The target is a bacterial Fe-S metabolism associated domain-containing protein.

Target sequence: MTFDEKIKEYKEHIEVLKDIDKLEVYQWLIGLGKKLTDDSLSETKHTEDNRVSRCQFDLFVDKEDNKFKAWSNAMIAAGYAYILVDIFNSMTEEEFMNTTVEDFKKMKLDEMLTMNRQTGFYQMIEMMLNKS

Starting minibinder: NEEEEEDINEGPEQKKKREKKVRKALRKAFKAAGAPMSVVEEVADKVIRIFNPVRKGGIKAIIRQYLSVAYDVAEEFNVLSDPQLDALREYIRQ

Computed backbone of the complex, before any changes:
């Protein structure tokens, strides 16, 4: 599945849930956050260098065993972190080199987040783009 | 539906006890943040609806998860001022 196809799938799913109730999006994100724990970032990498400092709670991201992993103690942050980890780990090297933060806005997930959470979301994307 | 009737003594009573503890924790946190009681009950209703508590961890860990979701709900529905949100965040981070 290409990056563009994956973004479109997330966008369509978010639109369906949003049309029902914004709380449905949050419930879905919480569920995704639970999946993050299946292969979460090792505790030794919960360092200030790996911290998404704009997150209101704790959120860490790094590469481990040649794939991105993350961890958060906040349920919504864990949800959007799962989505980013899923997307980044599926990207080809070519897609990765040609992708920017603006491309991630196409899925409209940021529009479901408050402005404060948006800055953490964008910061995480920038960190992940710079960690290759 | 029929499973709730079959598990009468454990399902309904356990859920009520958990929700009662969650509401108590939310009231304490929101009071520390200077929020009115009507705001906390509205947030609690939403939080209890969307968060399916889990499995592992003691009640303290579960309550901390509920508090983080309550913060997100309060911010999203614009029911607390920025200073109140900051105070709530500081309470949760303790």
């Amino acid at each position: 599945m290409t990056f563009d196809e994956k973004i479109k799938e997330y966008k369509e799913h978010i639109e369906v849930l949003k049309d029902i109730d914004k709380l449905e999006v949050y419930q879905w994100l919480i569920g995704l956050g639970k999946k993050l724990t299946d292969d979460s970032l090792s505790e030794t990498k919960h360092t200030e260098d790996n911290r998404v400092s704009r997150c209101q709670f704790d959120l860490f991201v790094d590469k481990e065993d040649n794939k991105f992993k993350a961890w958060s103690n906040a349920m919504i942050a864990a949800g959007y972190a799962y989505i980013l980890v899923d997307i980044f780990n599926s990207m080809t090297e070519e897609e990765f080199m040609n992708t920017t933060v603006e491309d991630f806005k196409k899925m409209k997930l940021d529009e479901m987040l408050t402005m404060n959470r948006q800055t953490g979301f964008y910061q995480m994307i920038e960190m992940m783009l710079n960690k290759s | 539906n029929e499973e709730e009737e079959e598990d009468i003594n454990e399902g309904p009573e356990q859920k009520k006890k958990r929700e009662k503890k969650v509401r108590k924790a939310l009231r304490k946190a929101f009071k520390a943040a200077g929020a009115p009681m009507s705001v906390v009950e509205e947030v609690a209703d939403k939080v209890i609806r969307i968060f399916n508590p889990v499995r592992k961890g003691g009640i303290k860990a579960i309550i901390r998860q509920y508090l983080s979701v309550a913060y997100d709900v309060a911010e999203e529905f614009n029911v607390l001022s920025d200073p109140q949100l900051d105070a709530l965040r500081e309470y949760i981070r303790q």

Every structure and binding outcome here is a computed prediction, and none has been measured.

After V54L+F77L, the binder is predicted to bind as before. In a binder loop, L54 keeps valine's contact with target K34 and also reaches M75. On helix 3, L77 gives up the ring's contact with target L23. A gain may offset a loss, or neither may matter. The starting design remains the incumbent.

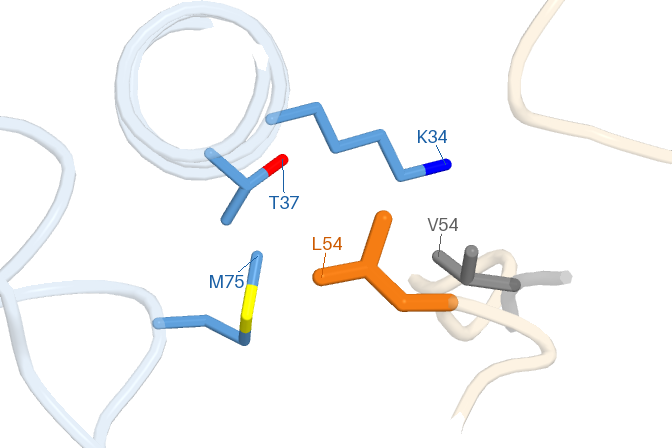
V54L near target K34, T37 and M75, with the old binder laid onto the new pose and the old side chain gray, the new orange and the target blue. Here and below, any dashes link polar atoms that lie close in one sampled model; only those that persist from model to model count as bonds in the text.

Carrying V43A+S68E, the binder is predicted to bind worse than the incumbent. V43, on helix 2, had no regular partner on the target, while S68, on helix 3, only grazed target N73, A74 and M75. The mutant cannot be placed reliably, so its contacts offer no explanation.

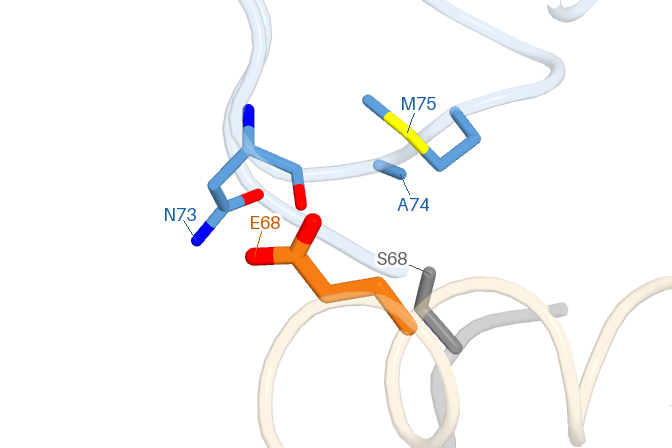
S68E near target N73, A74 and M75, with the mutant laid onto the earlier pose.

It seems that F77L alone is inconsequential for predicted binding. The smaller side chain again lets go of target L23, while binder S68 settles against target F57 and A74. The ring appears dispensable, but the incumbent stands.

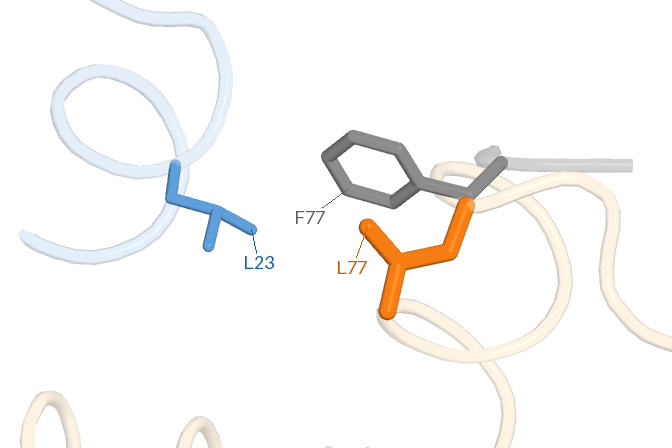
F77L beside target L23.

After Y71F+I92F, the binder is expected to bind as before. On helix 3, F71 lies against target Q56 and F57 just as tyrosine did, suggesting that the hydroxyl adds little. On helix 4, F92 loses isoleucine's contact with target F57, as does binder R89. Neither edit is kept.

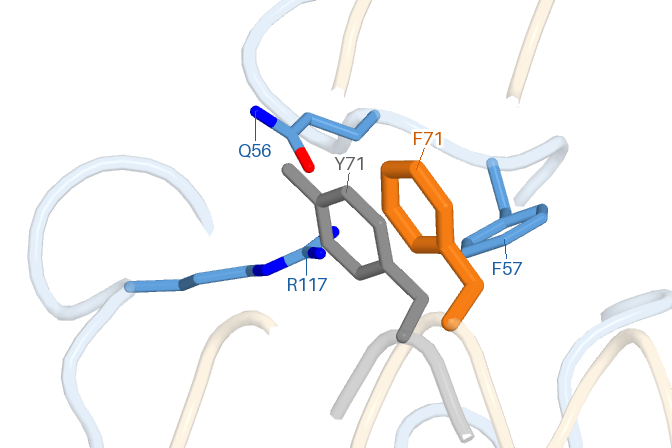
Y71F with target Q56, F57 and R117.

Carrying only S68E, the binder is expected to bind like the incumbent. Glutamate skims target N73, A74 and M75 much as serine did. The earlier setback therefore probably came from V43A or from the pairing, perhaps because alanine supports the binder's fold less well.

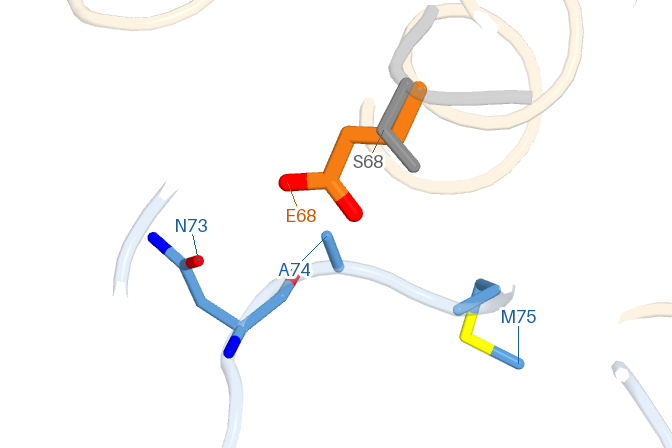
S68E beside target N73, A74 and M75.

S68E+D82E, placed in the incumbent, seems to make no difference to predicted binding. E68 now brushes only target N73, and position 82 on helix 4 has no lasting target contact with either acid. Neither edit creates a real new interaction, and we keep the starting design.

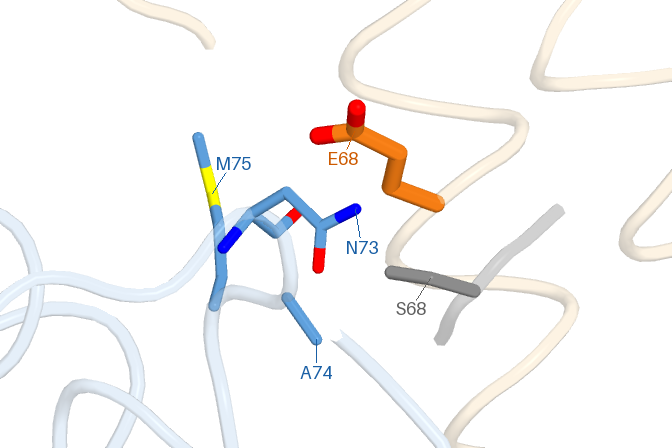
S68E with target N73, A74 and M75.

After I92M, the binder is predicted to bind as before. The flexible methionine fails to hold isoleucine's contact with target F57. As with phenylalanine here, the loss has little apparent cost, so this contact is probably peripheral.

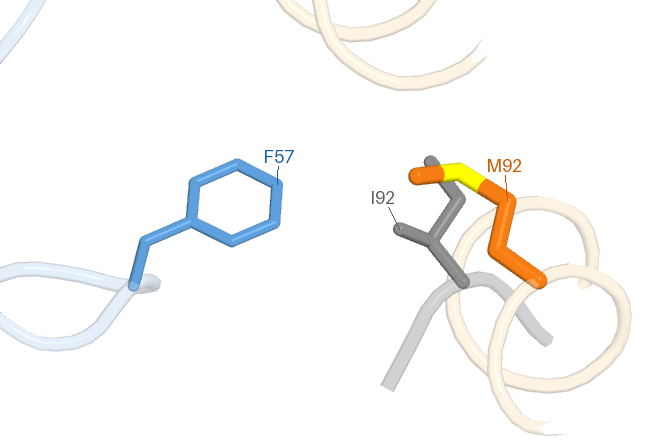
I92M beside target F57.

Carrying K46F+D72L, the binder is predicted to bind far worse than the incumbent. K46, on helix 2, rested against target L23. D72, on helix 3, touched target I76 and formed a salt bridge with R117. Leucine cannot supply that charge pair, but with two edits and no trustworthy pose, we cannot assign the blame.

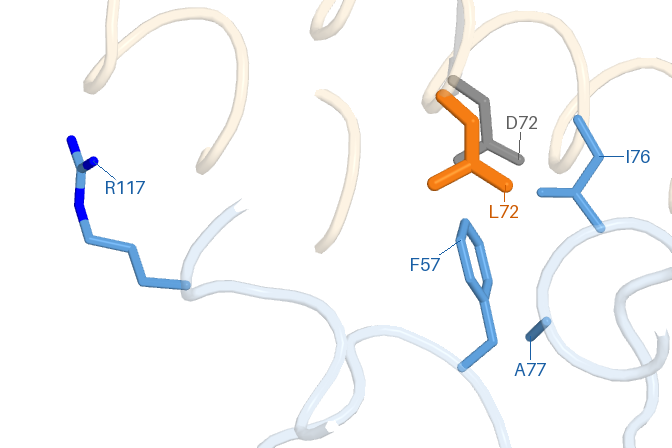
D72L among target F57, I76, A77 and R117.

It seems that P53V+D72W favors predicted binding. In the loop, V53 reaches target K34, which proline did not, while binder N52 and V54 release it. W72 gives up the salt bridge but spreads across target F57, I76, A77 and R117, and binder Q65 gains hydrogen bonds to the backbone of target N73 and M75. A broad ring plausibly suits this largely nonpolar patch, though the two edits share the credit. This mutant becomes the incumbent.

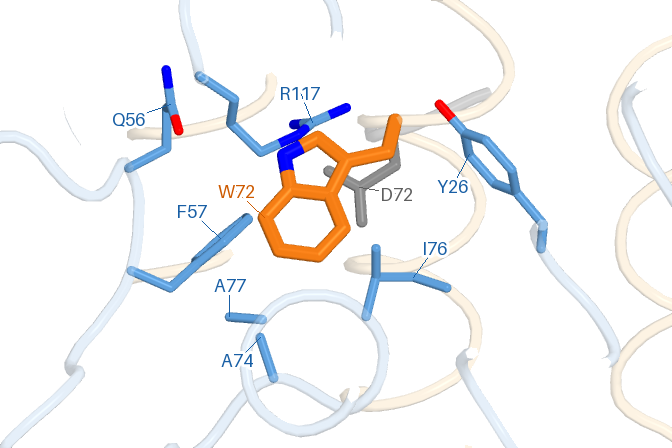
D72W among target Y26, F57, I76, A77 and R117.

After F51Y+E76Y, the binder is predicted to bind far more loosely. Loop residue 51 still touches target I30, but now brings a hydroxyl to a nonpolar partner. On helix 3, Y76 stays against target K22 and Y26 yet loses glutamate's salt bridge to the first and hydrogen bond to the second. Those polar losses are a plausible cause, though F51Y may contribute.

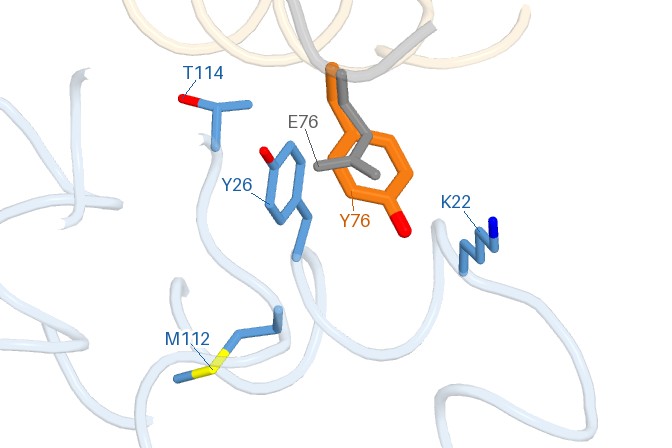
E76Y with target K22, Y26, M112 and T114.

Carrying Y71F+W72D, the binder is expected to bind far worse than the incumbent. Aspartate restores the salt bridge with target R117, but positions 71 and 72 both lose target F57. Since Y71F was tolerated earlier, removing tryptophan is the likelier cause, and the charge pair seems a poor substitute.

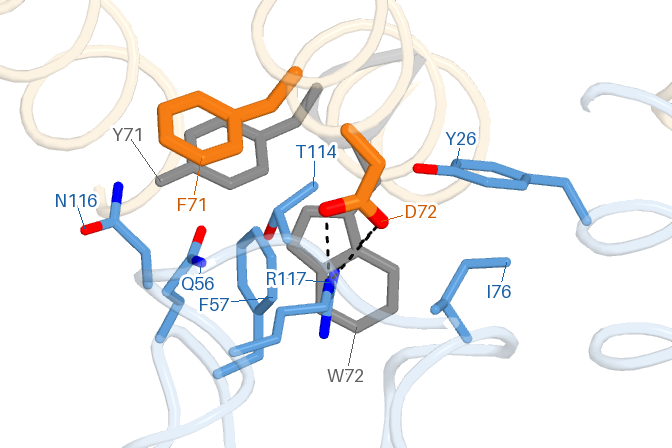
Y71F+W72D with target Y26, Q56, F57, I76 and R117.

I59M+Q65N, both on helix 3, appears to improve predicted binding. Position 59 has no persistent target contact before or after. The shorter N65 keeps the hydrogen bond to the backbone of target M75 but drops the one to N73. Meanwhile, binder S68 and W72 close onto target A74, and binder R93 meets target F57. A shorter amide may let the helix sit more snugly, though neither edit is tested alone. Both are carried forward.

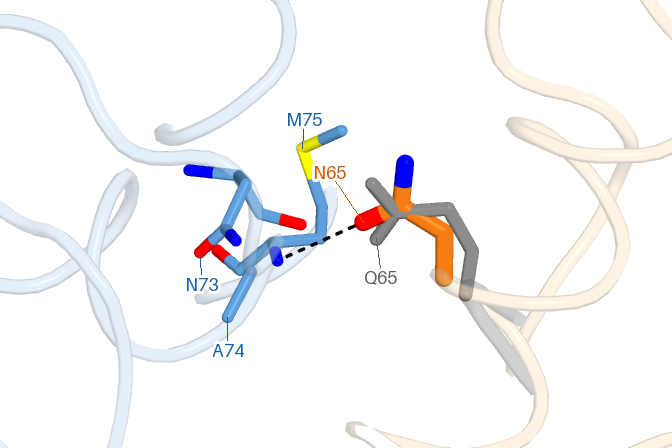
Q65N beside target N73, A74 and M75.

After V54I+S68D, the binder is expected to bind far more loosely. Position 54 merely trades a glancing contact with target M75 for one with K34. D68 keeps target A74 but loses F57, and binder W72 comes away from target Q56 and F57 too. A carboxylate may fit badly beside the tryptophan. Glutamate was tolerated here before W72 arrived, so any such penalty would depend on context, and V54I is not cleared.

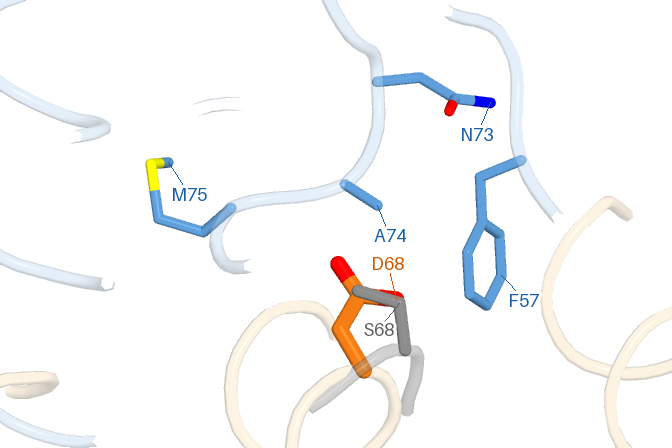
S68D with target F57, N73, A74 and M75.

Carrying R55M, the binder is predicted to bind far better than the incumbent. This loop arginine only grazed target T37, whereas methionine nestles against target M75. Binder N52 and V53 gain contacts with target Q27 and I30, and binder N65 bonds to the backbone of target N73. Replacing a poorly engaged charge with a flexible nonpolar chain probably helps seat the whole loop. This is our new incumbent.

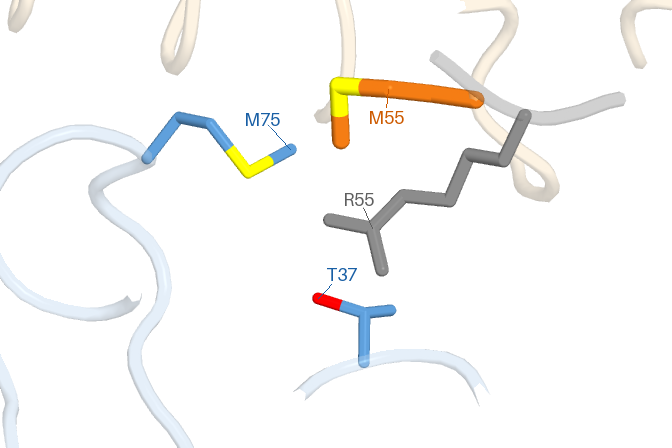
R55M with target T37 and M75.

It seems that S68T+W72T leaves predicted binding about where it was. T68 retains serine's contacts with target F57 and A74. T72 loses tryptophan's reach to target Q56, F57 and A74, but keeps I76, meets Y26 and hydrogen-bonds to R117. Binder E75 and R89 add hydrogen bonds to target N116 and Q56. These gains may compensate, so tryptophan is not the only option, although the incumbent keeps it.

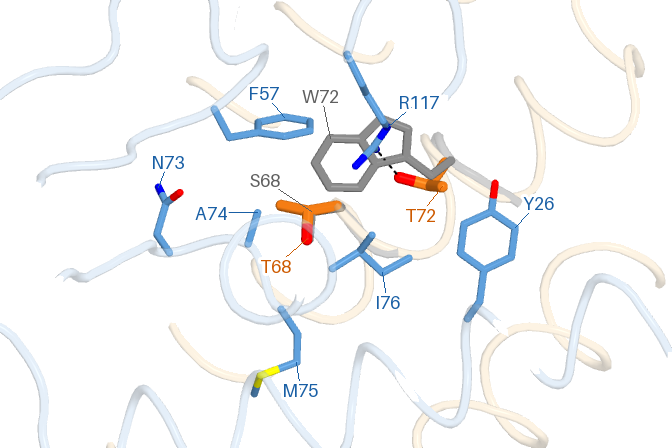
S68T+W72T with target Y26, F57, A74, I76 and R117.

After E76D, the binder is predicted to bind more loosely. Aspartate preserves both the salt bridge to target K22 and the hydrogen bond to Y26, so the local contacts do not explain the drop. Farther along the helix, binder N65 loses target N73 and A74, while binder E75 gains T114 and N116. Perhaps the shorter acid shifts the helix to reach its partners. Glutamate stays.

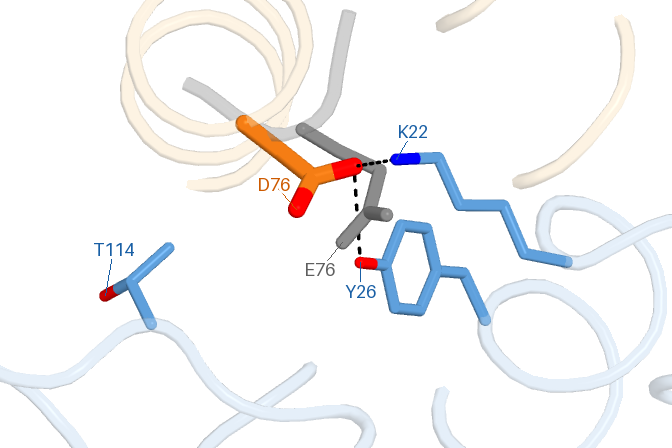
E76D with target K22, Y26 and T114.

Carrying R49E, the binder is expected to bind like the incumbent. This charge reversal on helix 2 removes salt bridges with target D21 and E24 and a contact with L23, leaving only a light touch on Q27. Binder R93 gains a hydrogen bond to the backbone of target Q56. The lost bridges may be worth little because water competes for them. The edit is not adopted.

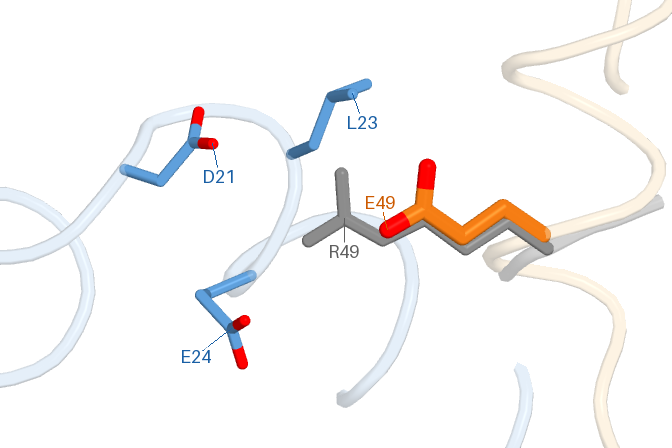
R49E near target D21, L23 and E24.

V53L+V54S, placed in the incumbent, seems unfavorable to predicted binding. V53 sat against target I30 and K34, but leucine only skims K34 and M75. S54 loses valine's faint contact with target K34, and binder N52 leaves target Q27. The loop may need compact, branched side chains to hold its position, though we cannot separate the two edits.

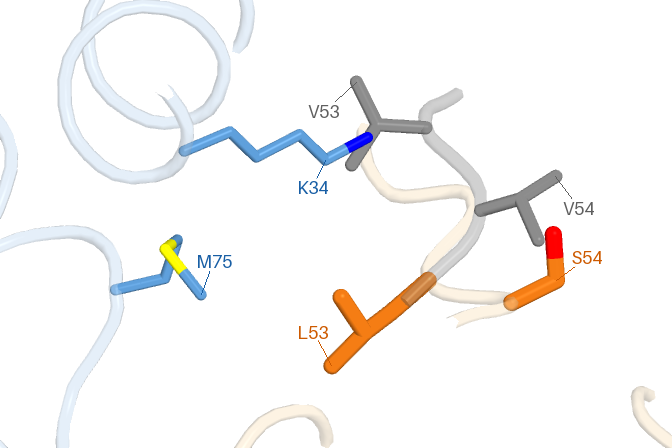
V53L+V54S near target K34 and M75, with the old binder laid onto the new pose.

The best design overall carries P53V+R55M+I59M+Q65N+D72W and is predicted to bind far better than the start.

Final sequence: NEEEEEDINEGPEQKKKREKKVRKALRKAFKAAGAPMSVVEEVADKVIRIFNVVMKGGMKAIIRNYLSVAYWVAEEFNVLSDPQLDALREYIRQ

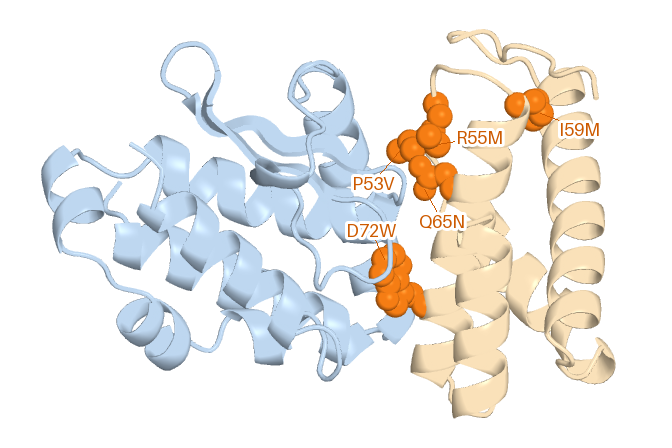
The whole final complex, with the target pale blue, the binder pale orange and the side chains that differ from the start as orange spheres.

So what does this target want? The predictions favor nonpolar cover for target I30 and M75, supplied by binder I50, F51, V53, V69 and M55, with that methionine the best-supported single gain. On binder helix 3, they favor an amide at 65 to bond with the target backbone, serine or threonine at 68, and a ring at 71 against target Q56 and F57. Position 72 does well with tryptophan across target F57, A74 and I76, or with threonine when paired with T68. Position 76 prefers a full-length glutamate for target K22 and Y26.

The predictions are fairly indifferent to the edits tried at binder 49, 77, 82 and 92. They argue against arginine at 55 and aspartate at 76. Less firmly, because the edits came in pairs, they disfavor aspartate at 68 or 72, tyrosine at 51 or 76, and the edits V43A, K46F+D72L and V53L+V54S.